# An antibody Fv against a nematode DB domain

The target was a DB domain-containing protein from Rhabditida, its domain being of unknown function, and the binder was an antibody Fv. Nothing was tested at the bench: all structures and effects on binding came from computation.

Target sequence: MTRELDFKNEKINFTTYAQFTNPNYHFRKCCENRQLPDACLSKCHFNSFTKNALQEMFFKNDPCPLEAAADIQYCAAQGKDHRNCCEKAGVGRTIAGEKCLTFCDQRPGNVTRLSWDYVPCYDRFESIKRCFYDEIKAVAIQKFTPQLEDPRYAEEIFK

Starting design: VH: QVQLQQSGAELVRAGSSVKMSCKASGYTFTDAAMNWVKQRPGQGLEWIGYIFPGEGLASYNEKFKGKTTLTVDRSSSTAYMQLRSLTSEDAAVYFCARQEYIPFFFILLGFDSWGQGTTLTVSS VL: DIQMTQTTSSLSASLGDRVTISCRASQDISKNLNWYQQKPDGTVKLLIYYSSKLQSGVPSRFSGSGSGTDYSLTISNLEHEDIATYFCQQQYELETTFGGGTKLEIK

Structure prediction before any mutation:
Amino acid sequence: MTRELDFKNEKINFTTYAQFTNPNYHFRKCCENRQLPDACLSKCHFNSFTKNALQEMFFKNDPCPLEAAADIQYCAAQGKDHRNCCEKAGVGRTIAGEKCLTFCDQRPGNVTRLSWDYVPCYDRFESIKRCFYDEIKAVAIQKFTPQLEDPRYAEEIFK
Amino acid sequence: QVQLQQSGAELVRAGSSVKMSCKASGYTFTDAAMNWVKQRPGQGLEWIGYIFPGEGLASYNEKFKGKTTLTVDRSSSTAYMQLRSLTSEDAAVYFCARQEYIPFFFILLGFDSWGQGTTLTVSS
Amino acid sequence: DIQMTQTTSSLSASLGDRVTISCRASQDISKNLNWYQQKPDGTVKLLIYYSSKLQSGVPSRFSGSGSGTDYSLTISNLEHEDIATYFCQQQYELETTFGGGTKLEIK
């Protein structure tokens, strides 16, 4: 059965609802749709996309090429602008200032040229990811809760 | 070949200030950070802070924020460290050390070149 | 603040020996650990970065290992020039810290 049937006017059960409201499902699906190398798909999970994973790719201990990292970050954000959440989370409060917020805007067409002055943003990597996760989950819950066979199941996701 | 040449030994009165230098050669000065490290006699290494010469952006170990100012002169490829309000606890050898950075993913490399050290003695 | 502990402050060994120097972090530092050598004249040199990567120009008898909180530097076939104090350093945080050092001496 294809995912298209799940989205075309049919109600979904709790197991499918739990999957579709999980940001990790959407993260991986984005990476697959962008045709990232198979070696990179394990990185398309919020627990696996870490600063250490990027170091392992750079030092060539991981077969995922470092060139894929921009696409992985794009998929972590689902290609959206998360700067409002990031600002509230303190991403702009390093000695680098508000330039760190550029990592929170993953909309297509923006090219950020990184320089030494972005190094302080290093301390905000996990805060940025938290904003991606939380906002993607909120959007997915809004989209899929009306499709749930029994809406009372939605409260189990928040527990 | 990367070289960091530090200024000579200093004997300075308690309560005054000192400014020491670290002249870099053999690389593009604005391509790497300059770190400063303190070593008291018979003791280990203590990180003071770094400066990015391109924009003069400096960050400090909390212990040294009121004590230390880091600056650069890009035209002479020289980094400076000023210590103020000297006490006997400031008597130490001070090193500068270069650190490369990989810009795409915040990958910091080691302190791969060190100056010879500047010995500071504080007199009462 | 991440504390780096080298519990052995001094180590005696003979020429030709294999020695291992340990370093422990107060939290997981994900291989963000470097090793430095300070010769008796005070000069400092990077040996190992990212736990196990050998710096250019460093003899292959030096090796590093470890992950998580526990790391080690191994010197095989000890030579007289290896008499030095060895420091570990974490770079997991921008506020980097050093271990207290391990002084290596000849018996």
């Amino acid at each position: 059965m294809t995912r298209e049937l799940d989205f075309k006017n049919e109600k979904i059960n709790f197991t499918t609802y739990a999957q579709f409201t999980n940001p990790n499902y959407h993260f991986r699906k984005c990476c697959e749709n962008r045709q990232l190398p198979d070696a990179c798909l394990s990185k398309c999970h919020f627990n696996s996309f870490t600063k250490n994973a990027l170091q392992e790719m750079f030092f060539k201990n991981d077969p995922c090429p470092l060139e894929a990292a921009a696409d992985i970050q794009y998929c972590a954000a689902q290609g959206k602008d998360h700067r409002n959440c990031c600002e509230k989370a303190g991403v702009g409060r390093t000695i680098a200032g508000e330039k760190c917020l550029t990592f929170c805007d993953q909309r297509p067409g923006n090219v950020t040229r990184l320089s030494w002055d972005y190094v302080p943003c290093y301390d905000r990597f996990e805060s940025i990811k938290r904003c991606f996760y939380d906002e993607i989950k909120a959007v997915a819950i809004q989209k899929f809760t009306p499709q749930l066979e029994d809406p009372r199941y939605a409260e189990e996701i928040f527990k | 070949q990367v070289q960091l040449q530090q200024s000579g030994a200093e004997l300075v009165r308690a309560g005054s200030s000192v400014k020491m230098s670290c002249k870099a050669s053999g690389y593009t000065f604005t391509d790497a950070a300059m770190n400063w490290v303190k070593q008291r006699p018979g003791q280990g290494l203590e990180w003071i802070g770094y400066i990015f010469p391109g924009e003069g952006l400096a960050s400090y170990n909390e212990k040294f924020k009121g004590k230390t100012t880091l600056t650069v002169d890009r035209s002479s490829s020289t980094a400076y460290m000023q210590l103020r309000s000297l006490t006997s606890e400031d008597a130490a050898v001070y090193f500068c050390a270069r650190q490369e950075y990989i810009p795409f993913f915040f990958i910091l490399l080691g302190f791969d070149s060190w100056g010879q050290g500047t010995t500071l003695t504080v007199s009462s | 603040d991440i504390q780096m502990t080298q519990t052995t402050s001094s180590l005696s060994a003979s020429l030709g020996d294999r020695v291992t120097i340990s370093c422990r972090a107060s939290q997981d530092i994900s291989k963000n650990l470097n090793w430095y050598q300070q010769k008796p004249d005070g000069t400092v040199k990077l040996l190992i970065y990212y736990s196990s990567k050998l710096q250019s120009g460093v003899p292959s008898r030096f090796s590093g290992s470890g992950s998580g909180t526990d790391y080690s530097l191994t010197i095989s076939n000890l030579e007289h020039e290896d008499i030095a104090t060895y420091f570990c350093q974490q770079q997991y945080e921008l506020e980097t810290t050093f271990g207290g050092g391990t002084k290596l001496e000849i018996k």

Residues are numbered sequentially along each chain, without an antibody numbering scheme.

In the starting model, heavy CDR3 lay between two parts of the target. Heavy Ile102, Phe105 and Ile107 faced a helical surface bearing the target's Leu54, Gln55 and Phe58, while heavy Tyr101, Phe106 and Leu108 met the target stretch from Ser115 to Tyr122. Heavy CDR2 covered the target's Trp116 and Asp117 from alongside, and the light chain lined the target helix from Asn52 to Phe59. Each variant was made from the best design so far, called the parent here, and compared with it.

## Target Phe58 and the rim of the site

The variant with heavy Ile102 to Gln came out level with the parent in predicted affinity. Glutamine rested against the target's Phe58 as isoleucine had, presumably through its methylene groups, and heavy Gln99 and Leu108 picked up contact with target Trp116. A polar tip seemed tolerable here, but the mutation was not kept.

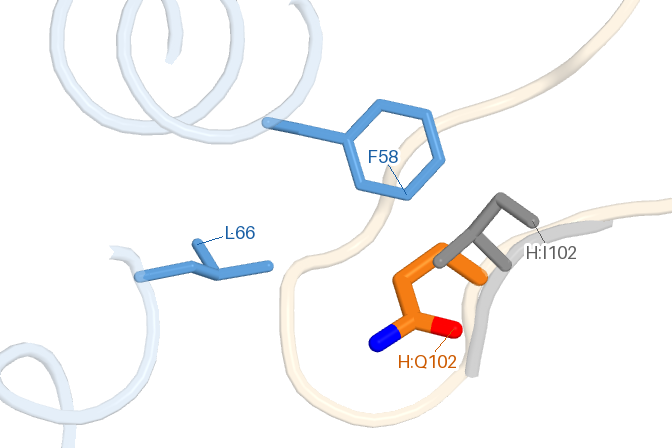
Heavy Ile102 to Gln near target Phe58 and Leu66, with the old side chain gray, the new one orange and target residues blue. Throughout, dashed lines are the polar contacts of just the one model drawn; the text goes by what most predictions agree on, which may be fewer bonds.

After light Tyr50 to Phe, modelled affinity was essentially unchanged. Removing the hydroxyl cost hydrogen bonds to the target's Asn52 and Glu56, while the ring still lay against target Gln55, Glu56 and Phe59. Those bonds apparently added little, as often happens when water can take a partner's place. The parent kept its tyrosine.

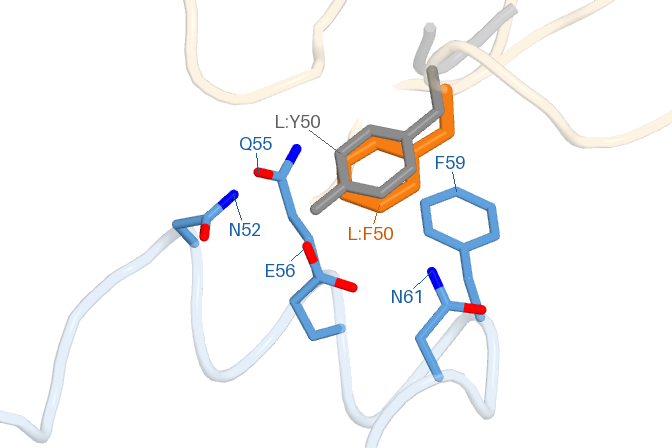
Light Tyr50 to Phe beside target Asn52, Gln55, Glu56 and Phe59.

With heavy Glu55 to Gln and light Leu94 to Arg together, predicted binding was preserved. The heavy mutation gave up a salt bridge to the target's Lys99 but also removed a negative charge from beside target Asp117. Light Leu94 had sat against target Pro120, Tyr122 and Asp123, whereas arginine only grazed Asp123. The effects may have been small or may have cancelled, and neither mutation was adopted.

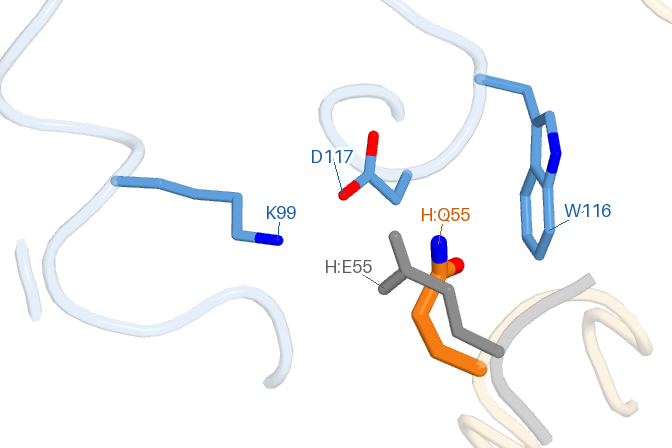
Heavy Glu55 to Gln with target Lys99, Trp116 and Asp117.

Combining heavy Pro103 to Met with light Tyr50 to Leu probably impaired binding severely. The complex could no longer be modelled with confidence, so there were no new contacts to read. The proline had only brushed the target's Leu114, but its ring may have set the shape of heavy CDR3; leucine, for its part, lacked the flat face that both tyrosine and phenylalanine had offered target Phe59. Either could have been responsible, and the pair was discarded.

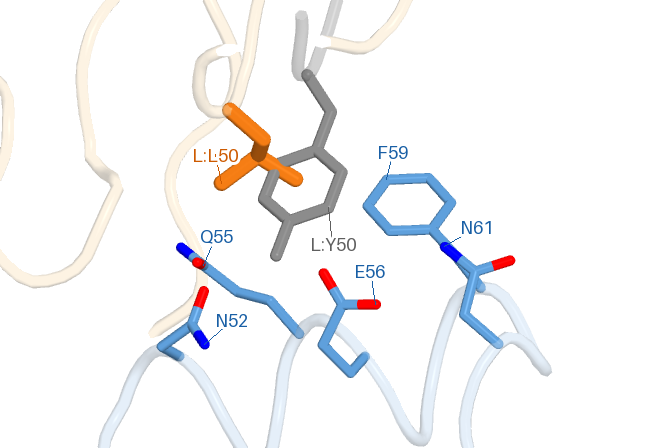
Light Tyr50 to Leu with target Asn52, Gln55, Glu56 and Phe59.

The binder with heavy Asp31 to Gln matched the parent in the predictions. This position hydrogen-bonded to the target's Trp116 through backbone both before and after, which may explain why the side chain mattered so little. The starting design remained the parent.

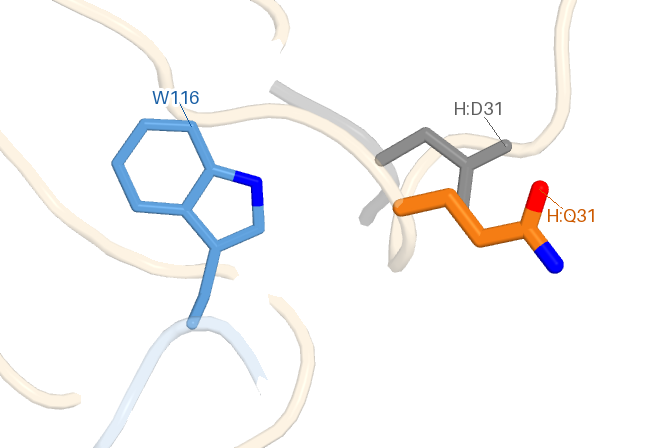
Heavy Asp31 to Gln next to target Trp116.

## Heavy CDR3 and the flanking light chain loops

Heavy Tyr101 to Phe brought a gain in predicted affinity. The ring stayed on the target's Ser115, Trp116 and Val119 but lost its hydrogen bond to the Ser115 backbone. Around it, heavy Phe105 reached target Phe58 and heavy Gln99 reached Trp116, while heavy Phe106 left target Phe103 and Cys121. One reading is that the hydroxyl did not repay the cost of shedding its water, and that the loop settled better without it. This variant became the parent.

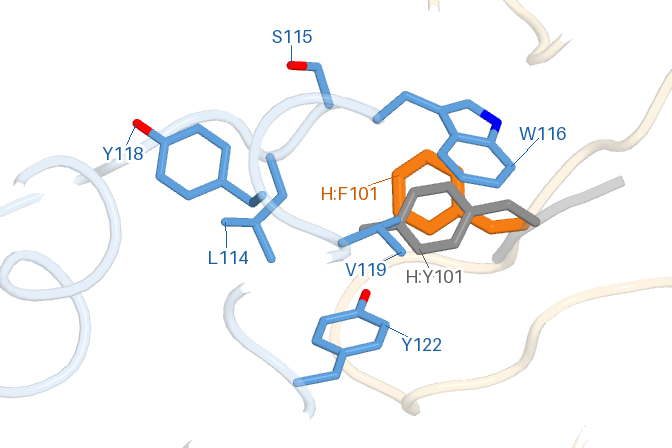
Heavy Tyr101 to Phe among target Leu114, Ser115, Trp116, Val119 and Tyr122.

Following light Asn32 to His and light Lys53 to Ile, computed affinity stayed about the same. Histidine kept the hydrogen bond to the target's Gln55 and added some packing there, and isoleucine leaned on target Phe59 as the lysine had. Each replacement thus reproduced its predecessor's main contact, and neither was carried forward.

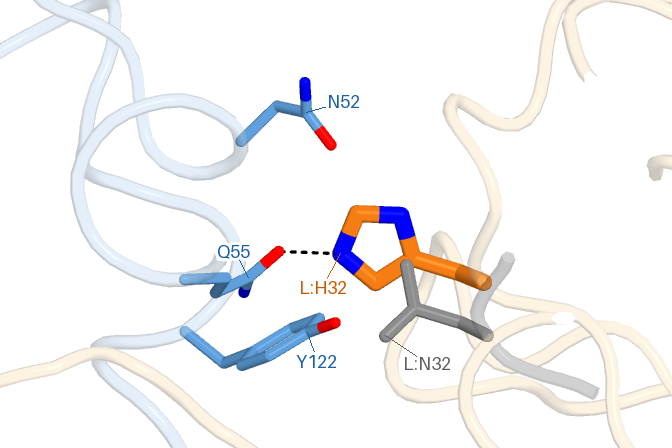
Light Asn32 to His near target Asn52, Gln55 and Tyr122.

Under heavy Phe104 to Leu, predicted binding was impaired. The phenylalanine had only skimmed the target's Leu54, Gln73 and Leu114, and leucine skimmed Leu114 alone, so direct contacts explained little. However, heavy Phe105 came off target Phe58, and heavy Phe106 moved from target Lys51 and Leu54 toward Phe103. The ring at heavy 104 may therefore have been bracing its neighbours, and it was retained.

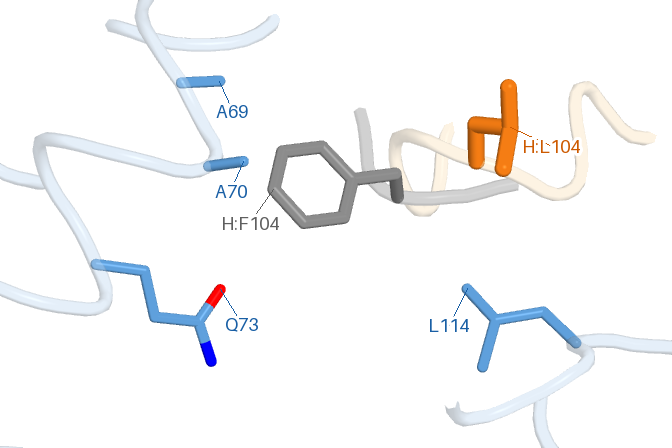
Heavy Phe104 to Leu with target Ala69, Ala70, Gln73 and Leu114.

Light Lys53 to Asn probably made no difference to binding. The shorter side chain hardly reached the target's Phe59, on which the lysine had rested. Taken with the earlier isoleucine, this suggested a permissive position at the edge of the site. The parent was unchanged.

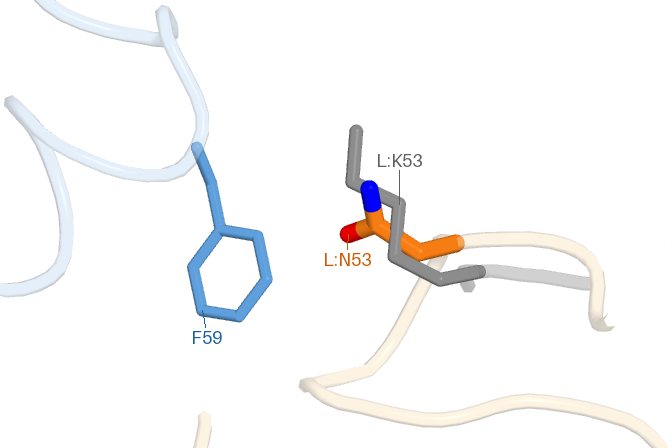
Light Lys53 to Asn beside target Phe59.

The binder with heavy Leu108 to Gln was predicted to underperform the parent. Leucine had covered the target's Trp116 and Val119, whereas glutamine found no stable partner, and heavy Phe105 also lost target Phe58 and Leu66. An amide was likely a poor match for this nonpolar patch, and losing the anchor seemed to loosen the rest of the loop. Leucine stayed.

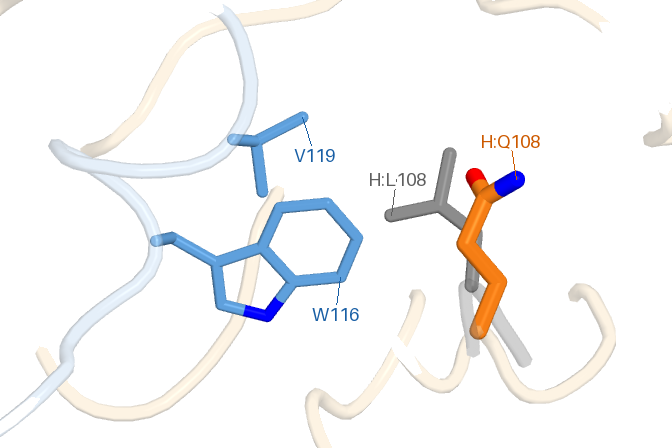
Heavy Leu108 to Gln facing target Trp116 and Val119.

The variant carrying both heavy Phe104 to Leu and light Tyr50 to Phe showed a loss of predicted affinity. The light chain ring held its place on the target's Gln55 and Phe59 without the hydrogen bond to Glu56, and heavy Phe105 and Phe106 again lost target Phe58 and Lys51, respectively. Since the heavy mutation had been unfavourable alone and the light one neutral in the starting design, the heavy one was the likelier cause. Neither was kept.

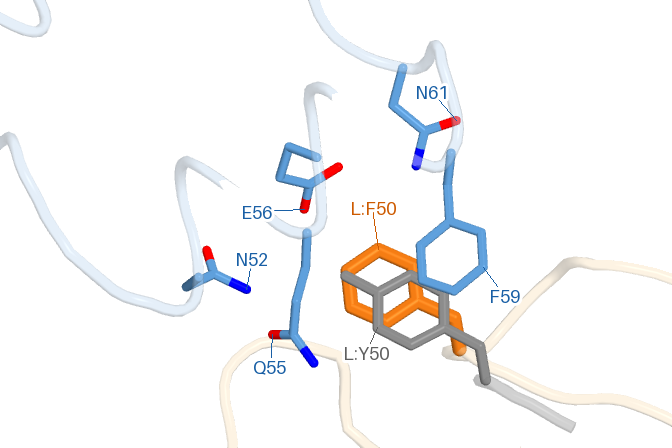
Light Tyr50 to Phe against target Asn52, Gln55, Glu56 and Phe59.

## The surfaces around target Tyr122 and Trp116

After heavy Phe106 to Tyr, modelled affinity improved. Both rings sat among the target's Lys51, Leu54, Tyr122 and Phe125, with the same backbone hydrogen bond to target Gln55, so the contacts did not account for the gain. A hydroxyl might suit the partly polar surroundings and discourage the ring from drifting toward target Phe103, though no new hydrogen bond appeared. The tyrosine was carried into the next parent.

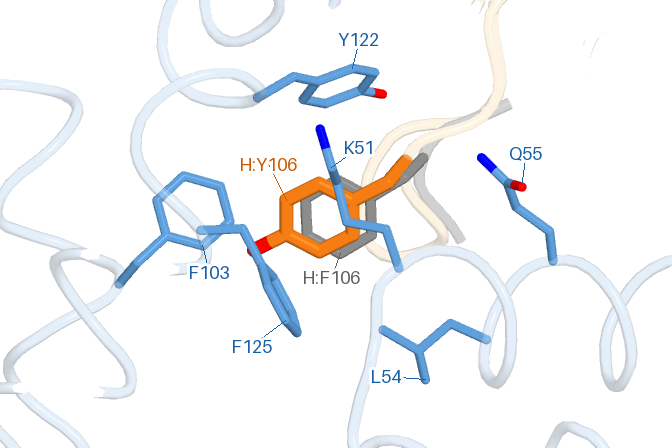
Heavy Phe106 to Tyr among target Lys51, Leu54, Gln55, Tyr122 and Phe125.

With heavy Phe52 to Leu and heavy Ile102 to Val, predicted binding was improved. Leucine kept the target's Trp116 and Asp117 and exchanged target Val119 for Ile95 and Pro120. Heavy Pro53 now met Trp116, and heavy Gly54 and Glu55 made backbone hydrogen bonds with Asp117, as though a smaller side chain had let CDR2 draw closer. Valine preserved both the packing on target Phe58 and the backbone hydrogen bond to target Tyr122. The visible changes centred on CDR2, but neither mutation was tried alone, and both passed into the new parent.

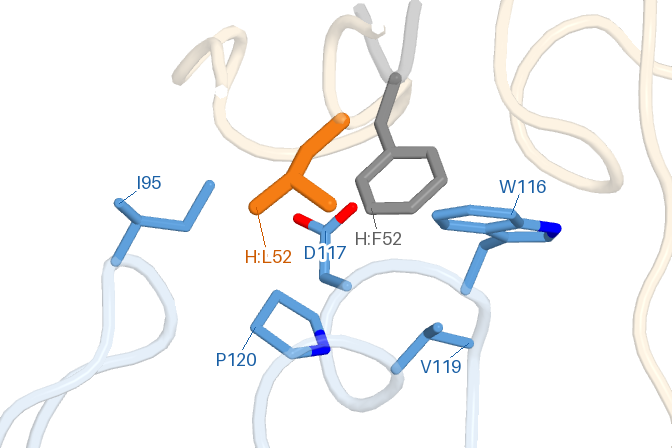
Heavy Phe52 to Leu with target Ile95, Trp116, Asp117, Val119 and Pro120.

Heavy Gln99 to Met together with heavy Val102 to Ala probably weakened binding a great deal. The glutamine had packed against the target's Trp116 and shared a backbone hydrogen bond with it, whereas methionine made no lasting contact. Alanine still touched target Phe58 but lost the backbone bond to target Tyr122, and heavy CDR2 gave up part of its hold on target Asp117. Losing a polar anchor and trimming the loop could each have contributed, and the parent kept both residues.

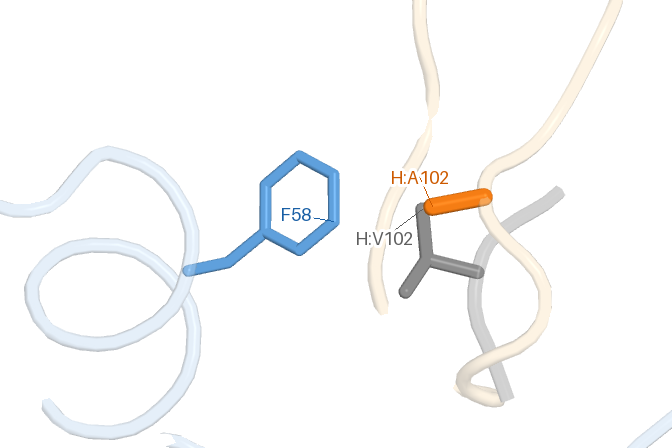
Heavy Val102 to Ala next to target Phe58.

The binder with heavy Leu52 to Tyr and heavy Tyr106 to Phe fell far short of the parent in the predictions. Tyrosine at 52 lost the target's Ile95 and Pro120, and the backbone bonds from heavy Gly54 and Glu55 to target Asp117 disappeared. Phenylalanine at 106 lay on target Phe103, Cys121 and Tyr122, as in the starting design. Phenylalanine had already proved the less favoured residue there, and a ring at 52 may have held CDR2 away again, but their shares could not be separated. The variant was set aside.

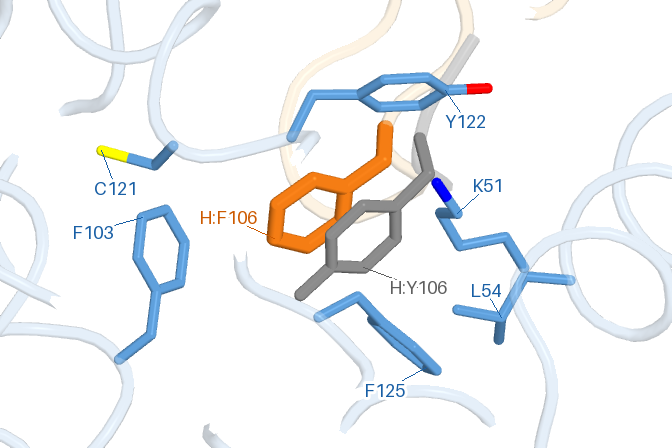
Heavy Tyr106 to Phe among target Lys51, Leu54, Phe103, Cys121, Tyr122 and Phe125.

## The target's Ser115 loop and Gln55

Heavy Phe101 to Val gave a large loss in predicted affinity. Valine still met the target's Trp116 and Val119 but did not reach Leu114 and Ser115, and heavy Ala33 and Tyr50 lost Trp116 as well. Set beside the tyrosine comparison, this suggested that the position needed the reach of a ring as well as nonpolar character. Phenylalanine stayed.

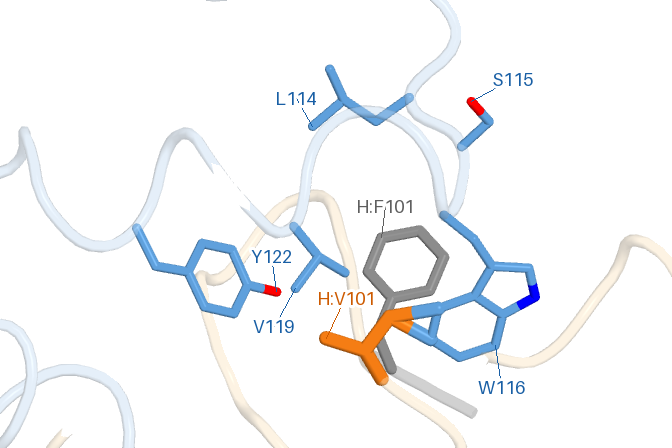
Heavy Phe101 to Val with target Leu114, Ser115, Trp116, Val119 and Tyr122.

After light Asn32 to Ile, computed affinity was sharply reduced. Isoleucine could not hydrogen-bond to the target's Gln55 and only grazed it, along with target Lys51 and Tyr122. Across the interface, heavy CDR2 also lost contacts with target Ile95, Trp116 and Asp117. Histidine had kept the Gln55 bond in a variant that held level, so this polar link may have helped orient the whole Fv. The mutation was not adopted.

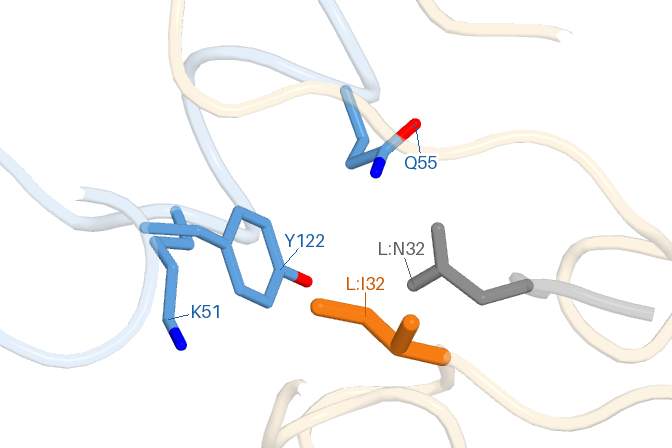
Light Asn32 to Ile near target Lys51, Gln55 and Tyr122.

## What this target wants from a binder

The best design carried four heavy chain mutations: Phe52 to Leu, Tyr101 to Phe, Ile102 to Val and Phe106 to Tyr. It was predicted to bind far better than the starting design, with a confidently modelled interface.

Final design: VH: QVQLQQSGAELVRAGSSVKMSCKASGYTFTDAAMNWVKQRPGQGLEWIGYILPGEGLASYNEKFKGKTTLTVDRSSSTAYMQLRSLTSEDAAVYFCARQEFVPFFYILLGFDSWGQGTTLTVSS VL: DIQMTQTTSSLSASLGDRVTISCRASQDISKNLNWYQQKPDGTVKLLIYYSSKLQSGVPSRFSGSGSGTDYSLTISNLEHEDIATYFCQQQYELETTFGGGTKLEIK

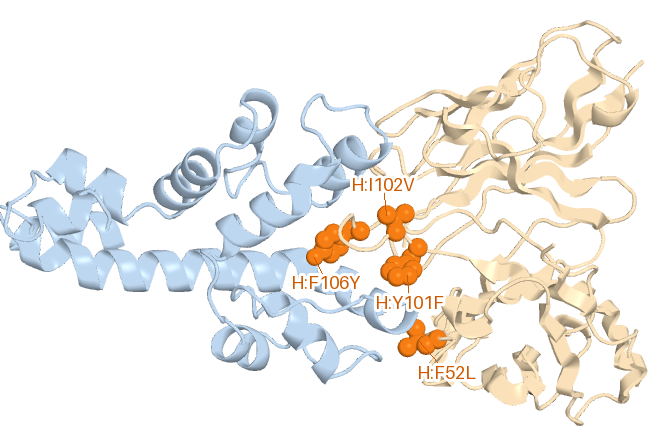
The whole final complex, with the target pale blue, the binder pale orange and side chains that differ from the start as orange spheres.

The predictions favoured close, mostly nonpolar cover of the target's Trp116 and Val119, with phenylalanine at heavy 101 and leucine at heavy 108. The preferred combination also had leucine at heavy 52, valine at heavy 102 and glutamine at heavy 99, although these choices were judged only in pairs. On the helical side, they favoured tyrosine at heavy 106 between target Leu54 and Tyr122, and phenylalanine at heavy 104, apparently as support. Heavy Phe105 and Ile107 covered target Phe58 but were never varied. From the light chain, the models favoured a hydrogen-bonding side chain at 32 for target Gln55 and accepted either tyrosine or phenylalanine at 50 against target Phe59. Heavy 31 and light 53 tolerated the changes tried.

The predictions argued against shrinking the rings at heavy 101 or 104, putting an amide at heavy 108, or placing a branched nonpolar residue at light 32. More tentatively, since the evidence came from paired mutations, they argued against an aromatic at heavy 52, methionine at heavy 99 or 103, alanine at heavy 102 and leucine at light 50.